Side-chain choices in a minibinder for the fluoride channel FluC

The target, the Streptomyces fluoride-specific ion channel FluC: MITLLAVGAAAAVGAVARYVLDQYVQYRRPGLFPRGTWLINITGSYVLGIVMGLGARHGLSDQAVHIAGVGFCGAYTTFSTFSYELVHLREKGQVRKFLLYGASSLVVGLSAAAAGLAIGSF

The starting binder, a 70-residue minibinder: DLREAVLLVIRSKRRDARRQVRRYRREHPGSPENGRLFERLNEFGTRISRRLLAENPDNPFVVVVAQVHA

Backbone model:
């Protein structure tokens, strides 16, 4: 009961953090390349990797893993917004940005997840 | 357990994605191709996430990848 409420609260915080960071980044660096969602998903992959490493190697409690990893990171990262941005770039005929955004999101995101897991596992 | 919690996250994100696809199609009635692409990308993400988690449930890296791509 208490853990489920904490996970829900963390998810709410993660969703708000995603929205605020996306708006801030788009305000500072406006353009067709969706820098906000790009950074959000990469940083979320990194943080989730750290949380999983701490859970696996350093005895971070199951509660903390669920709250931070499942709750916060689950709501913070967003594949549907990533998919929307890919469609939007295709709509605008921006093939180079479409390929760059898709490929870099995958490559840098997987690298960030691996790095986060490695750091959390030390 | 963590795998079940991640599967609930994937299900929740699928529901959110379906709402977003419906809204997109409503707002862009002249572009049905783009609506179909948006839907297919999200369904692919859900399918891959579920498959990865089913085949590698004890790998922390796979759990990260599955949750992020849902």
């Amino acid at each position: 009961m208490i853990t489920l409420l904490a996970v829900g609260a963390a998810a709410a915080v993660g969703a708000v953090a995603r929205y605020v960071l996306d708006q801030y980044v788009q305000y500072r660096r406006p353009g067709l390349f969706p820098r906000g969602t790009w950074l959000i998903n990469i940083t979320g992959s990194y943080v989730l990797g750290i949380v999983m490493g701490l859970g696996a190697r350093h005895g971070l409690s199951d509660q903390a893993v669920h709250i931070a990893g499942v709750g916060f990171c689950g709501a913070y990262t967003t594949f549907s917004t990533f998919s929307y941005e890919l469609v939007h770039l295709r709509e605008k005929g921006q093939v180079r940005k479409f390929l760059l955004y898709g490929a870099s999101s995958l490559v840098v995101g997987l690298s960030a997840a691996a790095a986060g897991l490695a750091i959390g596992s030390f | 357990d963590l795998r079940e919690a991640v599967l609930l996250v994937i299900r929740s994100k699928r529901r959110d994605a379906r709402r977003q696809v419906r809204r997109y199609r409503r707002e862009h009635p002249g572009s049905p191709e783009n609506g179909r692409l948006f839907e297919r990308l999200n369904e692919f993400g859900t399918r891959i996430s579920r498959r990865l988690l089913a085949e590698n449930p004890d790998n922390p890296f796979v759990v990260v990848v599955a949750q992020v791509h849902a």

The site is mostly helical. Binder helix 1 runs from target M52, H66 and V70 past G74 and T77 to Y84. Helix 2 lies against the target stretch from S80 to R90, and helix 3 covers target L48, M52 and L110 to L117. All structures and outcomes here are model predictions, and none comes from an experiment. Each variant carries substitutions in the binder and is compared with the template, the best design so far.

What does G45->Y + Q67->D do to the starting design?

Prediction: The pair is very harmful, leaving no reliable pose. In helix 2, G45 only grazed target F79, while Q67 in helix 3 lay against target L48 and hydrogen-bonded to the target's G69 backbone. Tyrosine may not fit, or the shorter, charged aspartate may not reach; the effects cannot be separated.

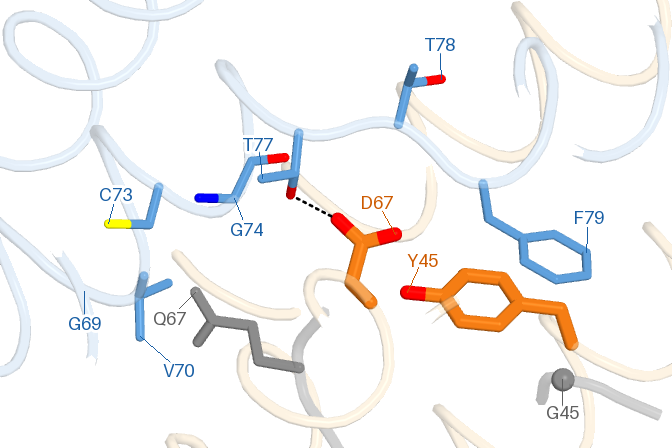
Q67->D and G45->Y near target G69 and F79, with old side chains gray, new ones orange and target residues blue. Only one of the repeated predictions is pictured each time, with dashes for its possible hydrogen bonds; the discussion ignores those that don't recur across predictions.

How does V64->A fare in helix 3?

Prediction: It does great harm, and the binder has no dependable placement. Valine rested on target L48 and M52, and alanine probably leaves too much of that hydrophobic patch unfilled.

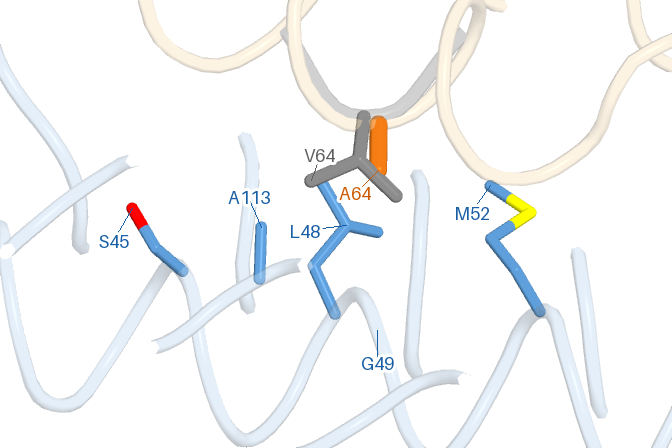
V64->A beside target L48 and M52.

What about Y24->R in helix 1?

Prediction: This is strongly harmful. Arginine keeps tyrosine's contact with target Y84 and adds a salt bridge to target E91, but binder F38 loses target V87 and binder L41 loses target L86. The charge pair apparently cannot replace a ring that may support the neighboring packing.

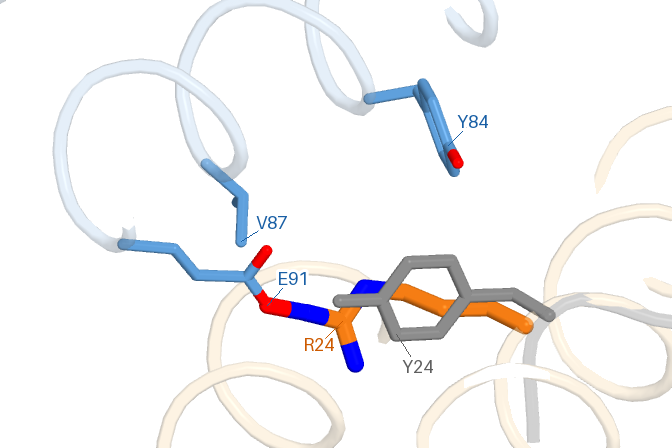
Y24->R with target Y84, V87 and E91.

What follows from A5->R + L37->Y?

Prediction: The pair is harmless but no improvement, so it is not kept. R5 in helix 1 retains target V70 and adds H66; Y37 in helix 2 retains target V87 and R90 and adds F98. Both positions seem to have room, though the extra contacts bring no net benefit.

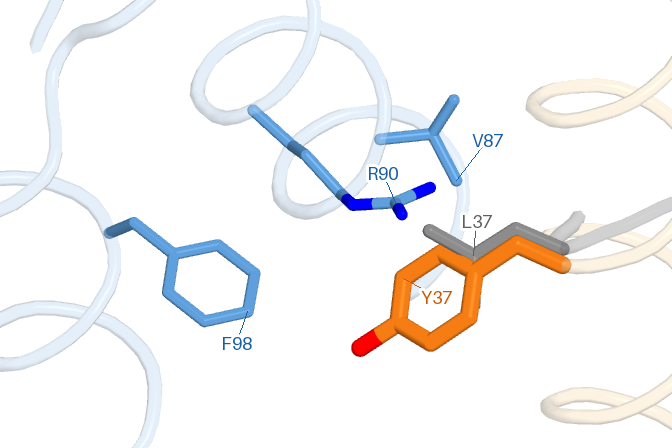
L37->Y with target V87, R90 and F98.

How does the binder respond to V6->A + F61->I?

Prediction: The harm is severe, with no trustworthy pose. V6 in helix 1 merely brushed target V70, whereas F61 in helix 3 covered target A113, A114 and L117. Losing a broad ring over small alanines is the likelier cause, though it is not isolated.

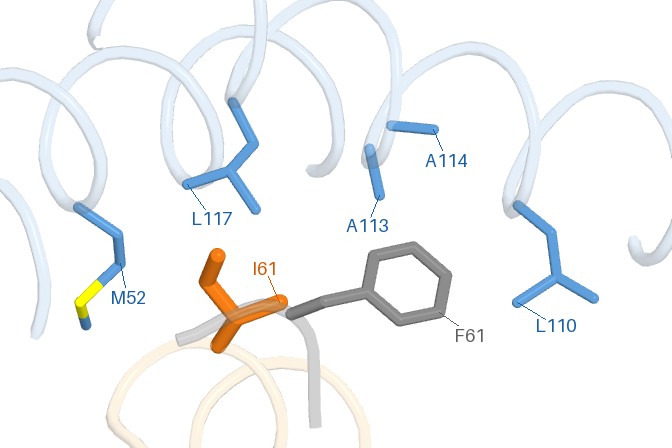
F61->I, overlaid on the template's pose, near target A113, A114 and L117.

What does N42->V do in helix 2?

Prediction: It is helpful, and this variant becomes the template. Asparagine sat against target S80, while valine only skims target S83. The contacts do not explain the gain; removing a polar amide that had no hydrogen bond to the target may contribute.

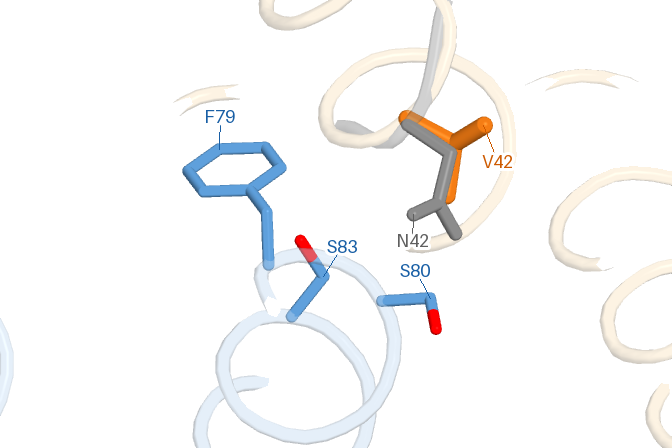
N42->V near target S80 and S83.

What is the effect of F61->V + V68->Y, both in helix 3?

Prediction: Together they are highly harmful. Position 61 leaves target A113, A114 and L117 for M52, and position 68 moves from target S45 to T77. Binder L2 loses target M52 and V65, and binder A5 loses target V70. Despite new hydrogen bonds to target R90 and E91, the binder seems to shift into a poorer fit.

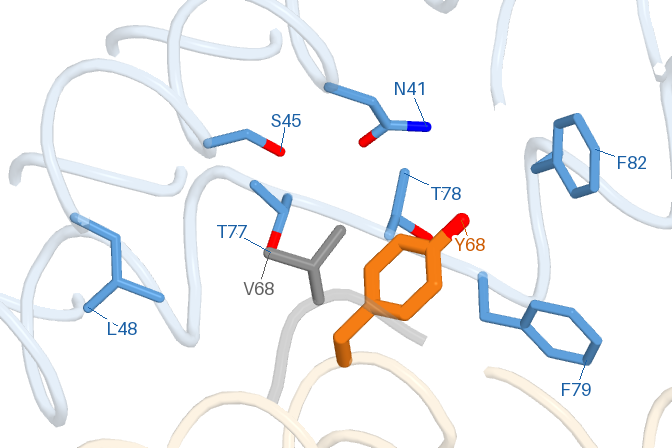
V68->Y near target S45, T77 and F79.

And L41->Y + V68->Q?

Prediction: Substantial harm results. Y41 in helix 2 keeps target S83 and L86 and adds V87. Q68 hydrogen-bonds to target S45, where valine had packed, and binder P60 loses target M52. Both variants that enlarge V68 fare badly, hinting at limited space, but each includes another substitution.

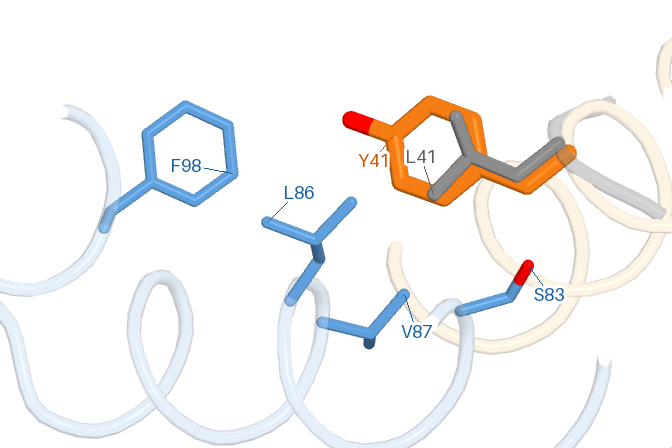
L41->Y with target S83, L86 and V87.

What happens with L2->S + A5->I in helix 1?

Prediction: This combination is harmful. Leucine lay against target M52, V65 and H66, whereas serine offers only a hydrogen bond to H66. I5 adds target H66 to its V70 contact, but binder K13 loses its bond to the target's T77 backbone. Lost hydrophobic cover at position 2 is a plausible cause.

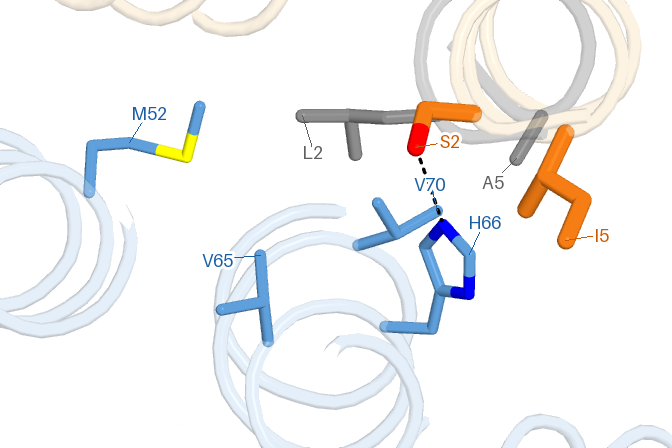
L2->S and A5->I with target M52, V65, H66 and V70.

How does R3->K + S12->R fare?

Prediction: The pair is helpful and joins N42->V in the template. Neither helix 1 position touches the target consistently, before or after, although binder N34 gains a hydrogen bond to target R90. The benefit may be indirect and cannot be assigned to either substitution.

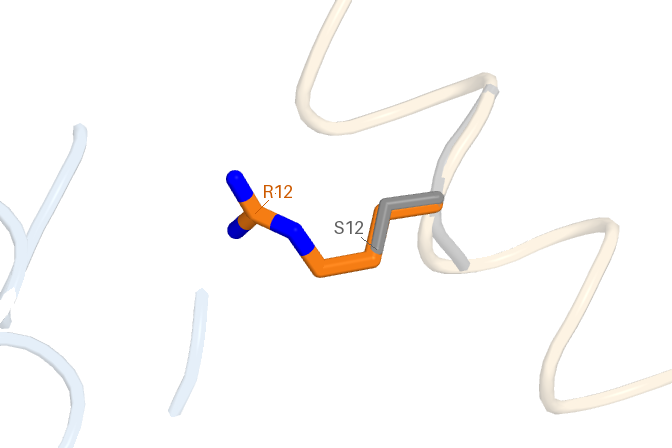
S12->R, with no target residue close enough to draw.

What does L41->T do?

Prediction: It is harmful. Leucine met target S83 and L86, while threonine meets F79 and S83. A small, polar side chain probably suits this largely hydrophobic surface less well.

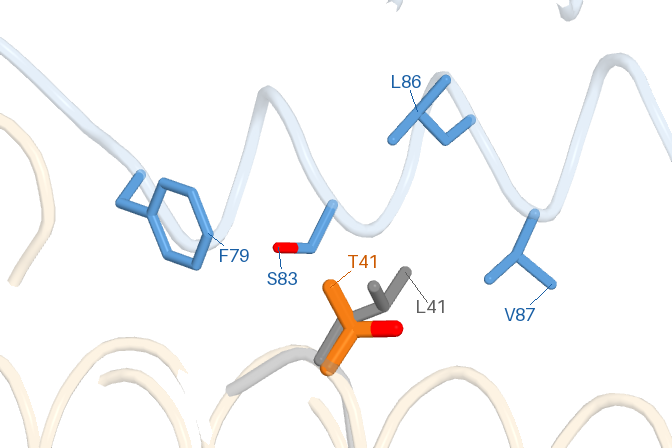
L41->T with target F79, S83 and L86.

And L41->I?

Prediction: This one is harmless, without displacing the template. Isoleucine also trades target L86 for F79, and binder N34 loses its bond to target R90. Since threonine has the same partners, hydrophobic bulk seems to matter more than reaching L86.

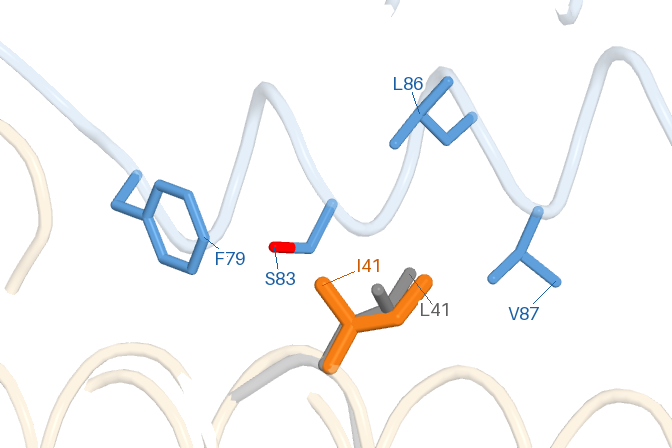
L41->I with target F79, S83 and L86.

What comes of A17->L + V64->F?

Prediction: The result is very harmful, and no convincing pose emerges. A17 in helix 1 lay just within reach of target S80, and V64 sat on target L48 and M52. Either larger side chain could crowd the interface, so an upper size limit at position 64 is only suggested.

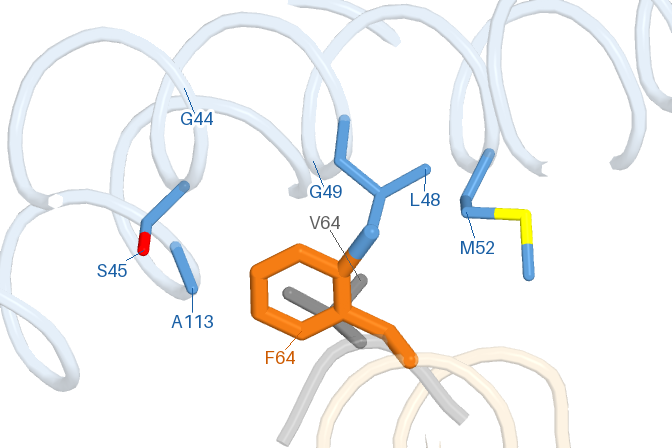
V64->F near target L48, G49 and M52.

How about I48->F in helix 2?

Prediction: It is harmless and leaves the template unchanged. Neither side chain makes lasting contact with the target, which may explain the tolerance. Binder Q67 picks up target G74, to no evident advantage.

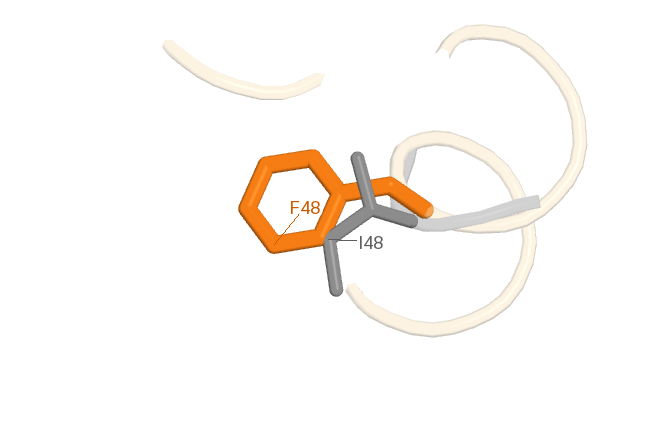
I48->F, with no target residue within drawing range.

What does Q20->N + Y24->F do in helix 1?

Prediction: These conservative substitutions are harmful together. N20 still hydrogen-bonds to target S80, F24 still lies on target Y84 and V87, and binder N34 gains contact with target E91. The contacts leave the loss unexplained; glutamine's reach or tyrosine's hydroxyl may matter.

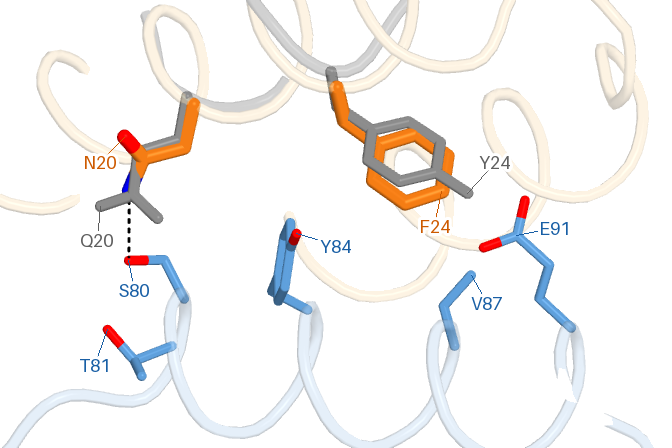
Y24->F and Q20->N with target S80, Y84 and E91.

What is the effect of L2->F?

Prediction: The ring is harmful, even though it keeps target M52, V65 and H66 and adds V70. No lost contact accounts for this, but flexible leucine may match the surface better.

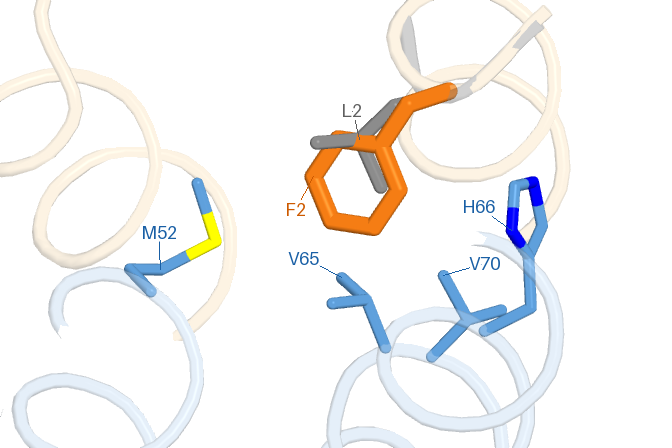
L2->F with target M52, V65, H66 and V70.

How does F38->V fare in helix 2?

Prediction: It is helpful and is carried forward. Valine keeps target Y84 and V87 but releases S83, and binder L41 loses target L86. Binder Q20 now packs against target S80 and moves its hydrogen bond from there to T81, while binder R23 reaches target Y84. The smaller side chain may let helix 1 settle closer.

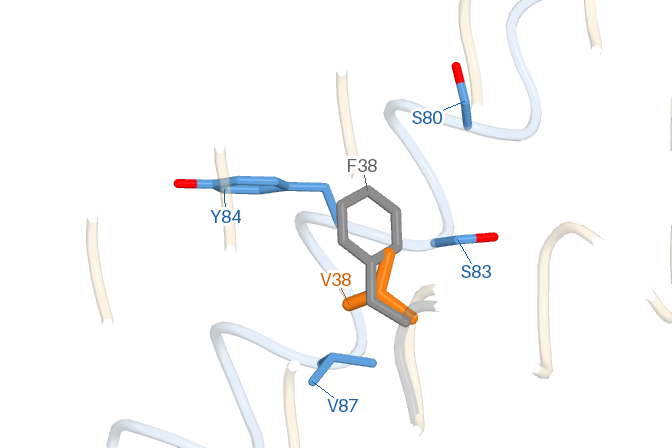
F38->V with target S83, Y84 and V87.

The best design combines R3->K + S12->R + F38->V + N42->V and is predicted to be far better than the start, with a confidently modelled interface.

Its sequence: DLKEAVLLVIRRKRRDARRQVRRYRREHPGSPENGRLVERLVEFGTRISRRLLAENPDNPFVVVVAQVHA

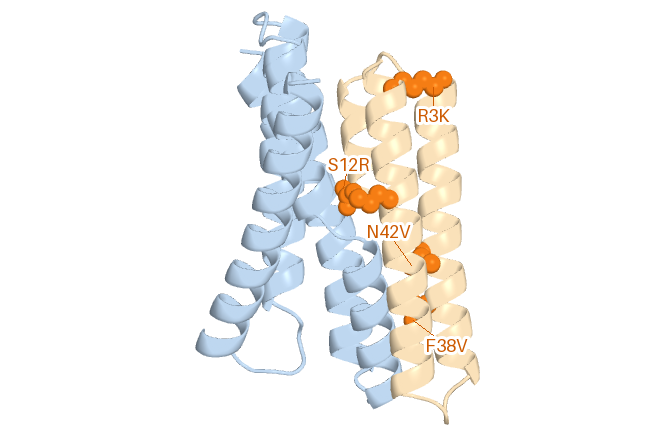
The final complex, with the target pale blue, the binder pale orange and side chains that differ from the start as orange spheres.

For this target, the predictions favor closely fitted hydrophobic side chains: valine at binder position 64 on target L48 and M52, leucine at 2 by target M52 and H66, and leucine or isoleucine at 41 by target S83. Phenylalanine at 61 over target A113, A114 and L117 and valine at 68 by target S45 also appear important, though they were changed only in pairs. Around target S80 to V87, valines at 38 and 42 are favored, with tyrosine at 24 against target Y84.

Polar side chains complete the modelled interface. Binder R12, K13 and Q67 hydrogen-bond to the target backbone at G69, G74 or T77, binder Q20 bonds to target T81, and binder Y24 and N34 to target E91. Positions 5, 37 and 48 look tolerant. The predictions argue against shrinking V64, putting threonine at 41 or a ring at 2, or trading Y24 for a salt bridge. Added contacts alone are a poor guide to improvement.